# Swapping residues in a minibinder for a UPF0158 family protein

The target is a UPF0158 family protein from Flavisolibacter nicotianae.

Target sequence: MTQIPQETVQEIADHLGMGFRVFLHRETWELVTYPNEDKSASFEPSMWKKEIKAVRKERDKYHEIEGMEPHDSFRIMEDFIATVNDLPLKDRLLRAIEQKKFFAHFKGHIDHSSVYRERWFQFRDQKMMVWVQEQLGRLA

Starting binder sequence: MSEKVKKALDFFIENILDDFLYKAPPSKAEKKAFKKILDGLTPEEVEEFLKEIIEYIEKKKKENQ

Co-folded model of the target and the binder:
């Protein structure tokens, strides 16, 4: 079984959490990352030109580690809301995820409570780590 | 403000800054992304970028008072 360093697993997860595409070199385990233009309207390709070209030049030497899709992110929000004990907050969060721009509404309510904001970040980060580890296990 | 600086600012705020402000210390990935943004700007653009970031942070802190 291939043993990728935990620091590298964490770096993959962190980049995916920021909306980056992540490419893991099959032999060296070096990472090439750049923003996913589908996840950011403000993406400026000229800033990441070298990274984009490096992957394109040798695409067959990289595994792309996939980020979560909107439906995966939505399920994580639902799972988090299930852990919320503050019933007025829980109700606001449940209503928020039923609306357009559900992540923005959800985040708006979470940001008003430092305790729940910290719990949300920890919960989200833990779920991303599991998401990454499952993909890397399939490469072994 | 140039379009390049505006895009860099919006990207940093949208994808990096909120996590960075509330999750200390910054991750290795966040540090690399921040450095990459700065490396793509001229010194004058960096000054404008940093000024706008500081103003944004101060605005967010006032909203939480």
């Amino acid at each position: 079984m291939t043993q990728i360093p935990q620091e590298t697993v964490q770096e993959i997860a962190d980049h995916l959490g920021m909306g980056f595409r992540v490419f893991l070199h099959r032999e060296t385990w070096e990472l090439v990352t750049y923003p996913n233009e589908d996840k950011s309207a403000s993406f400026e390709p000229s800033m990441w030109k070298k990274e984009i070209k490096a992957v394109r030049k040798e695409r067959d030497k990289y595994h792309e580690i996939e980020g979560m899709e909107p439906h995966d992110s939505f399920r994580i929000m639902e799972d988090f809301i299930a852990t919320v004990n503050d019933l007025p907050l829980k109700d606001r969060l449940l209503r928020a995820i039923e609306q357009k721009k559900f992540f923005a509404h959800f985040k708006g309510h979470i940001d008003h409570s430092s305790v729940y904001r910290e719990r949300w970040f920890q919960f989200r980060d833990q779920k991303m780590m599991v998401w990454v580890q499952e993909q890397l296990g399939r490469l072994a | 403000m140039s379009e390049k600086v505006k895009k860099a600012l919006d990207f940093f705020i949208e994808n990096i800054l909120d996590d960075f402000l509330y999750k200390a210390p910054p991750s290795k990935a966040e540090k690399k992304a921040f450095k990459k943004i700065l490396d793509g700007l001229t010194p004058e653009e960096v000054e404008e970028f940093l000024k706008e970031i500081i103003e944004y942070i101060e605005k967010k802190k006032k909203e939480n008072q």

All structures and binding outcomes here are computed predictions, not measured results.

## Asn15Val and Lys28Tyr

Q: In the starting binder, our first template, Asn15 grazes target Met18 and Ser40, while Lys28 forms a salt bridge with target Glu11. What happens when they become valine and tyrosine?

A: The calculation strongly disfavors this mutant and finds no reliable binding pose. Losing the charge pair may matter, but neither swap is tested alone.

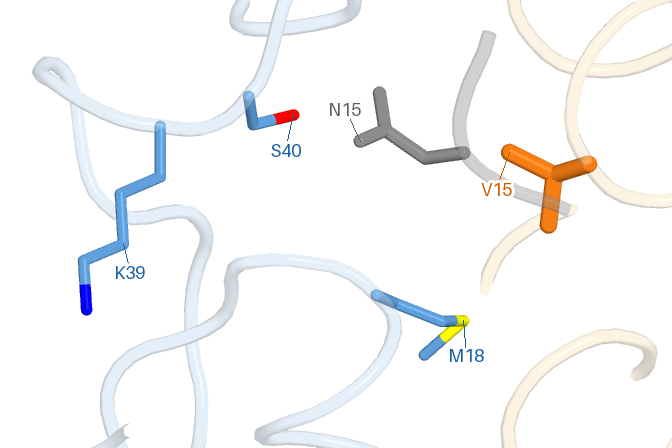
Asn15Val near target Met18, Lys39 and Ser40, with the old side chain gray, the new one orange and target residues blue. In every panel, a dashed line is a polar contact in that particular model; the text counts only contacts that most of the models share.

## Asp19Ser

Q: Asp19, on the binder's first helix, pairs with target Arg124. Can serine stand in?

A: The mutant ranks lower, and its placement is uncertain. Short, neutral serine cannot form the salt bridge, which probably explains the drop.

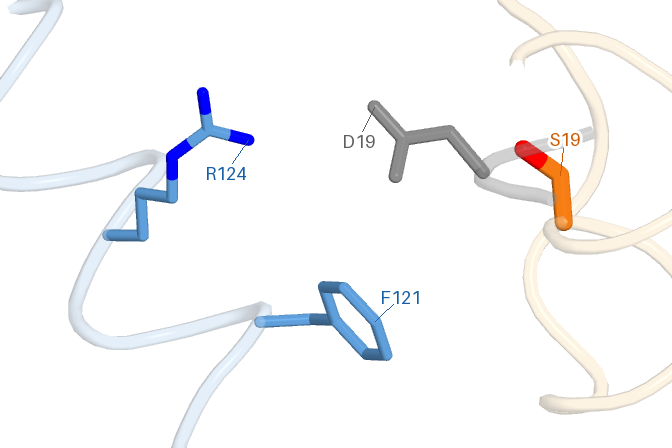
Asp19Ser near target Phe121 and Arg124.

## Lys23Asn and Lys32Arg

Q: Binder Lys23 and Lys32 form salt bridges with target Asp125 and Glu11, respectively. How do asparagine at 23 and arginine at 32 fare?

A: The predicted effect is negative, with no dependable pose. One swap removes a charge and the other reshapes one; either could be responsible.

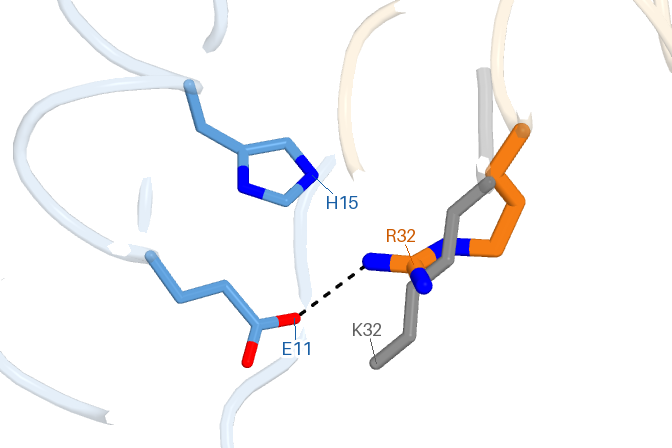
Lys32Arg near target Glu11 and His15.

## Tyr22Trp

Q: Tyr22, on the binder's first helix, rests against target Arg117 and Phe121. What does tryptophan do here?

A: By the model, this mutant is less likely to bind. Tryptophan touches the same residues, so its extra bulk apparently offers nothing useful.

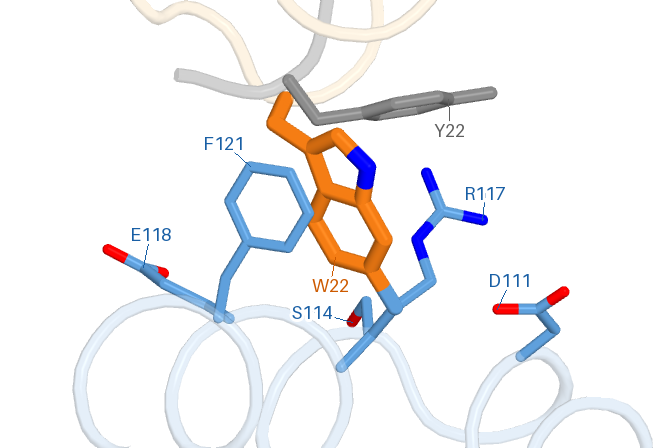
Tyr22Trp near target Arg117, Glu118 and Phe121.

## Ala33Met

Q: Ala33, on the binder's second helix, sits against target Phe20. What if it becomes methionine?

A: The mutant ranks far lower and cannot be placed reliably. The longer side chain probably lacks room where the helix meets the target.

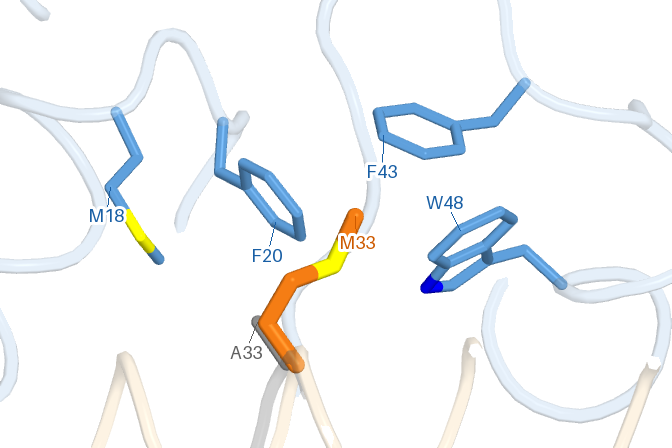
Ala33Met near target Met18, Phe20, Phe43 and Trp48.

## Tyr22Lys

Q: Binder Tyr22 still lies against target Arg117 and Phe121. How does lysine compare?

A: The ranking is about the same, so the template stays. Lysine keeps the Phe121 contact and pairs with target Asp125, but leaves Arg117 and approaches the target's positive Arg124. The gains and costs may cancel.

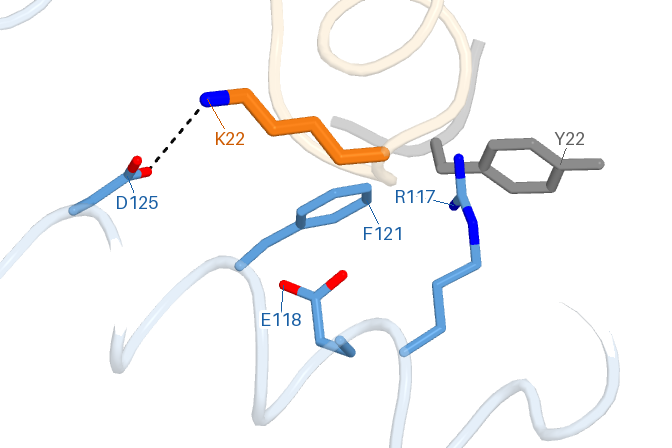
Tyr22Lys near target Arg117, Phe121 and Asp125.

## Tyr22Arg

Q: What if arginine replaces binder Tyr22, beside target Arg117 and Phe121?

A: The calculation strongly favors this mutant, which becomes the template. Arg22 lies against Phe121 and bridges to target Asp125, despite nearby Arg124. Elsewhere, binder Ser27 gains a hydrogen bond to target Asp14.

Lysine has the same partners, so charge alone seems unlikely to explain the gain. Arginine's flat guanidinium group may fit better against the aromatic ring while reaching the carboxylate.

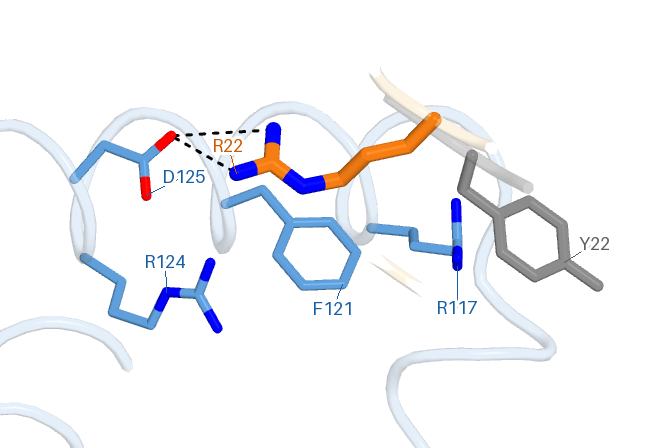
Tyr22Arg near target Phe121, Arg124 and Asp125.

## Lys7Arg and Arg22Tyr

Q: Binder Lys7 pairs with target Glu44, and binder Arg22 contacts target Phe121 and Asp125. What follows from arginine at 7 and tyrosine at 22?

A: The predicted effect is strongly negative. Arg7 keeps its salt bridge and hydrogen-bonds to the backbone of target Phe43. Tyr22 touches target Asp111, Arg117 and Phe121 but loses the Asp125 pairing. Undoing the previous gain is the likely cause.

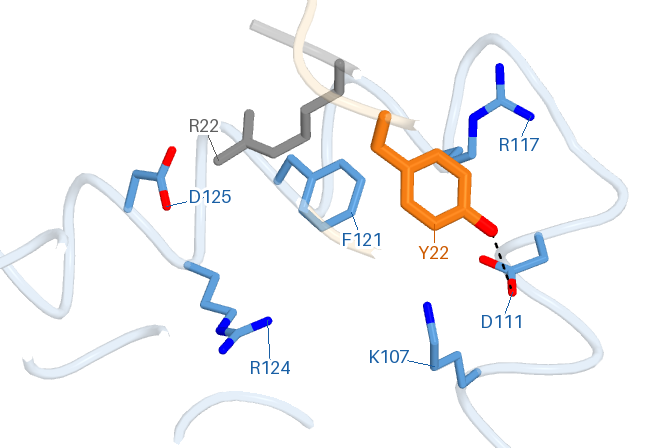
Arg22Tyr near target Asp111, Arg117, Phe121 and Asp125.

## Phe11Tyr and Ser27Leu

Q: Binder Phe11 nestles among target Phe20, Pro35 and Ser40, while Ser27, in a binder loop, hydrogen-bonds to target Asp14. How do tyrosine at 11 and leucine at 27 perform?

A: This mutant ranks far lower, without a trustworthy pose. The added hydroxyl could crowd position 11, and leucine's side chain cannot hydrogen-bond, but the effects are not separated.

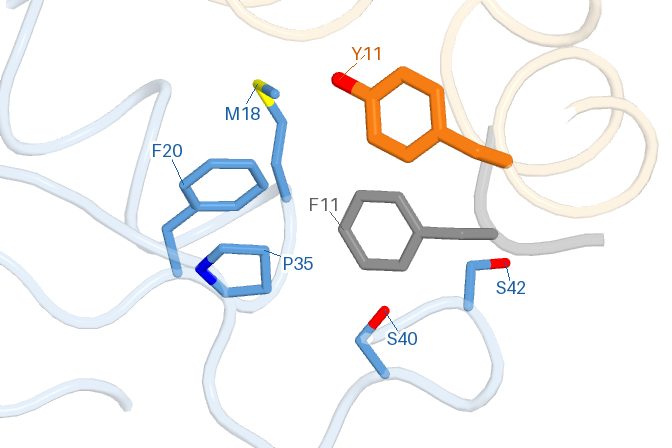
Phe11Tyr near target Phe20, Pro35 and Ser40.

## Arg22Leu

Q: Binder Arg22 touches target Phe121 and pairs with Asp125. What does leucine do instead?

A: By the model, binding becomes much less likely. Leucine contacts target Arg117 and Phe121 but forms no salt bridge, suggesting that packing alone cannot replace arginine.

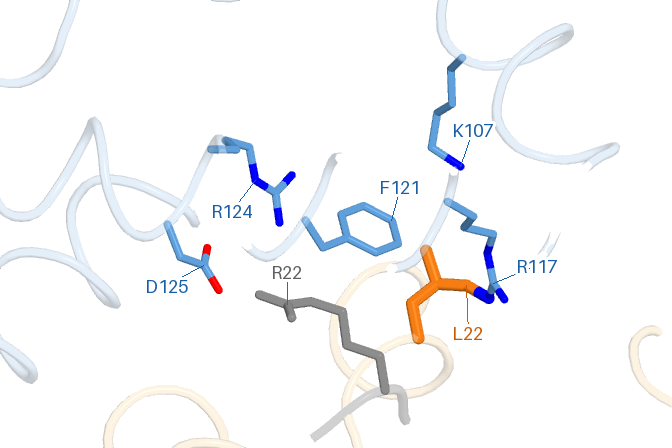
Arg22Leu near target Arg117, Phe121 and Asp125.

## Ala33Arg

Q: Binder Ala33 presents a methyl group to target Phe20. How does arginine fare there?

A: It is strongly disfavored by the calculation, and no convincing pose emerges. Together with the methionine result, this suggests a space that suits only small side chains.

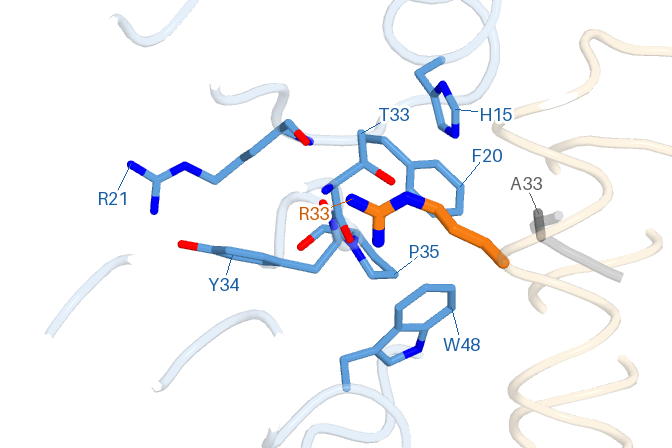
Ala33Arg, laid onto the template's pose, near target His15, Phe20 and Trp48.

## Ile16Asn and Asp18Pro

Q: Binder Ile16 touches target Met18, and binder Asp18 pairs with target Lys107 near Asp111. What happens with asparagine at 16 and proline at 18?

A: The mutant ranks far lower. Neither new residue keeps a steady target contact, and binder Phe11 and Asp19 lose partners too. Proline may distort the helix, and asparagine gives up hydrophobic packing; either could contribute.

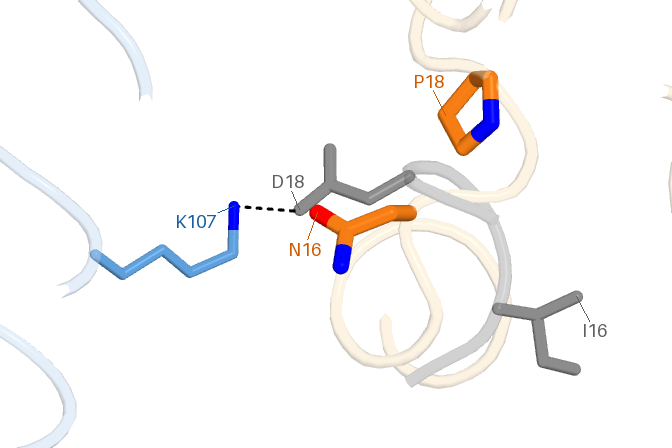
Asp18Pro and Ile16Asn with target Lys107, the old binder laid onto the new pose.

## Lys7Arg and Lys23Arg

Q: In the template, Lys7 pairs with target Glu44, and Lys23 now pairs with target Asp14. What if both become arginine?

A: The predicted effect is positive, and both swaps enter the template. Arg7 keeps Glu44 and touches target Ser42. Arg23 spans target Asp14 and Asp125, though close to Arg124, while binder Arg22 adds a bridge to target Glu118. The wider charge network may help, although this mutant alone cannot assign credit.

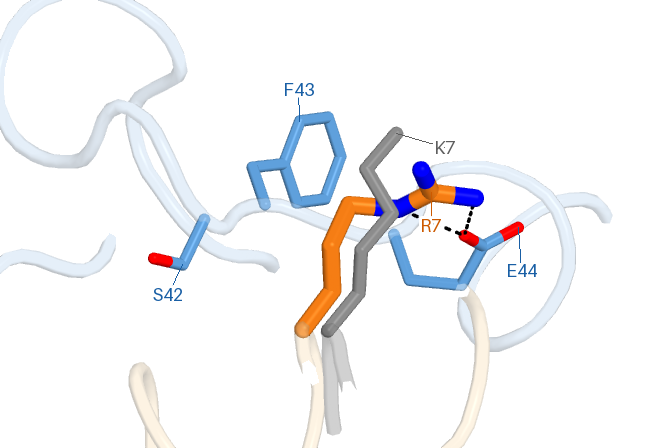
Lys7Arg near target Ser42, Phe43 and Glu44.

## Arg7Lys

Q: Binder Arg7 contacts target Ser42 and Glu44. Does returning to lysine matter?

A: The predicted effect is about neutral, and the template keeps Arg7. Lysine still pairs with Glu44, so either positive residue seems adequate. That points to Lys23Arg as the main source of the preceding gain.

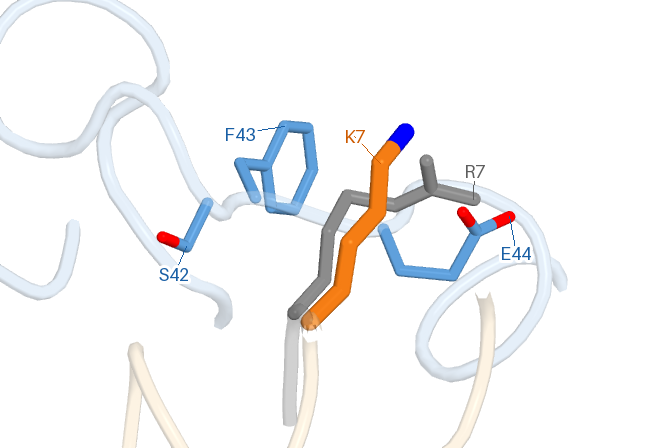
Arg7Lys near target Ser42, Phe43 and Glu44.

## Glu58Ala

Q: Glu58, on the binder's third helix, has no lasting contact with the target. What does alanine change?

A: The calculation strongly disfavors it. Alanine makes no steady contact either, and the interface does not explain the result. An effect on the binder's own fold or overall charge is possible.

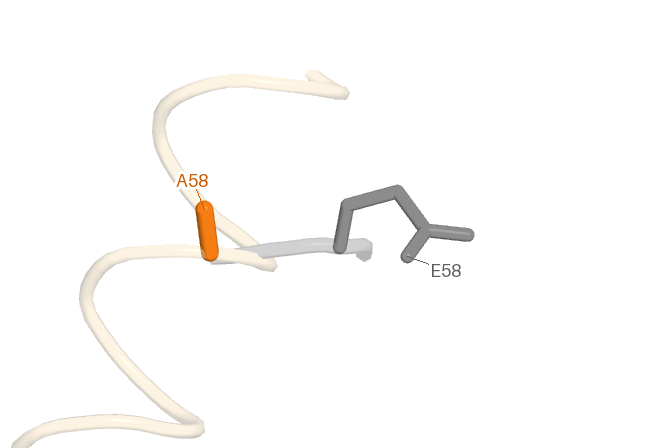
Glu58Ala, with no target residue close enough to draw.

## Asn64Leu

Q: Asn64, near the binder's C-terminus, only brushes target Asp111 and His112. How does leucine compare?

A: It ranks far lower. Leu64 settles against Asp111 and the pose shifts, with binder Phe11 leaving target Phe20 and Pro35 for Met18. The new contact may come at the expense of better packing elsewhere.

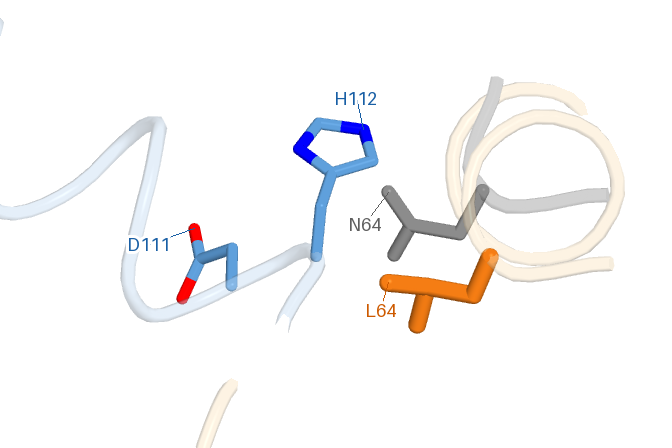
Asn64Leu near target Asp111 and His112.

## Lys4Leu

Q: Lys4, early in the binder's first helix, leans on target Glu44 and Met47. What happens with leucine?

A: The ranking barely moves, and the template keeps lysine. Leucine touches the same residues, suggesting that this contact depends more on the carbon chain than on charge.

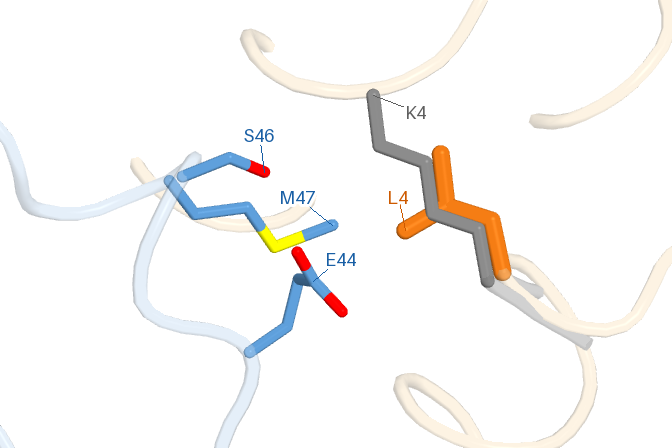
Lys4Leu near target Glu44, Ser46 and Met47.

## Asp19Glu and Lys28Arg

Q: Binder Asp19 pairs with target Arg124 near Asp125, and binder Lys28 pairs with target Glu7 and Glu11. What do glutamate at 19 and arginine at 28 do?

A: The mutant is less likely to bind, by the model. Glu19 keeps Arg124, but Arg28 touches Glu11 without forming salt bridges. Binder Asp18 and Arg22 also lose their bridges to target Arg117 and Glu118. Both swaps preserve charge, so geometry probably matters, though neither is isolated.

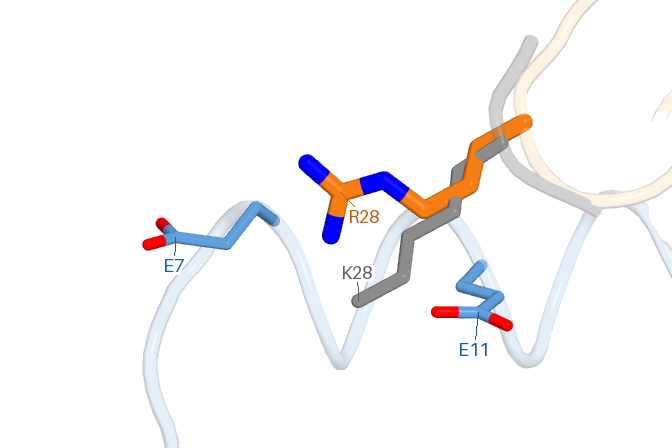
Lys28Arg near target Glu7 and Glu11.

## What the predictions favor

The best design carries Lys7Arg, Tyr22Arg and Lys23Arg. It ranks far above the start, with a confidently predicted interface.

Final binder sequence: MSEKVKRALDFFIENILDDFLRRAPPSKAEKKAFKKILDGLTPEEVEEFLKEIIEYIEKKKKENQ

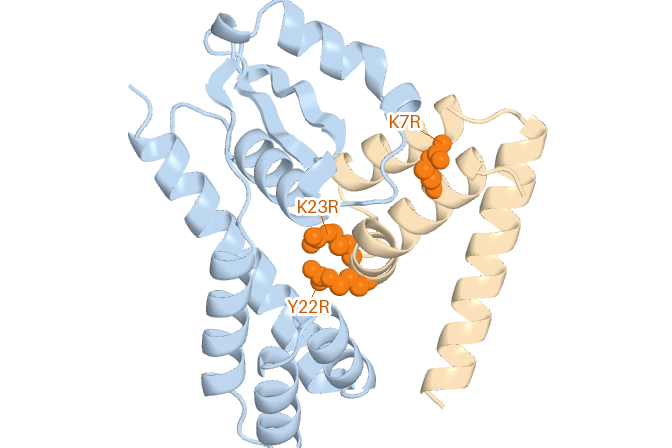
The final complex, with the target pale blue, the binder pale orange and side chains that differ from the start as orange spheres.

The predictions most clearly favor arginine at binder position 22, against target Phe121 and paired with Glu118 and Asp125. Arginine also appears preferred at 23, spanning target Asp14 and Asp125. Nearby, the binder retains Asp18 and Asp19 opposite target Lys107, Arg117 and Arg124. Its second helix presents Lys28, Lys32 and Lys36 to target Glu7, Glu11 and Glu51.

Hydrophobic packing completes the modelled interface: binder Phe11 meets target Phe20 and Pro35, binder Ile16 meets target Met18, and binder Ile37 meets target Met47 and Trp48. Binder position 33 does best with small alanine, whereas 7 accepts lysine or arginine and 4 accepts lysine or leucine.

The predictions argue against bulk at 33, serine at 19, alanine at 58 and leucine at 64. Paired swaps also suggest caution about proline in the first helix, and about lengthening charged side chains that already reach their partners at 19 and 28.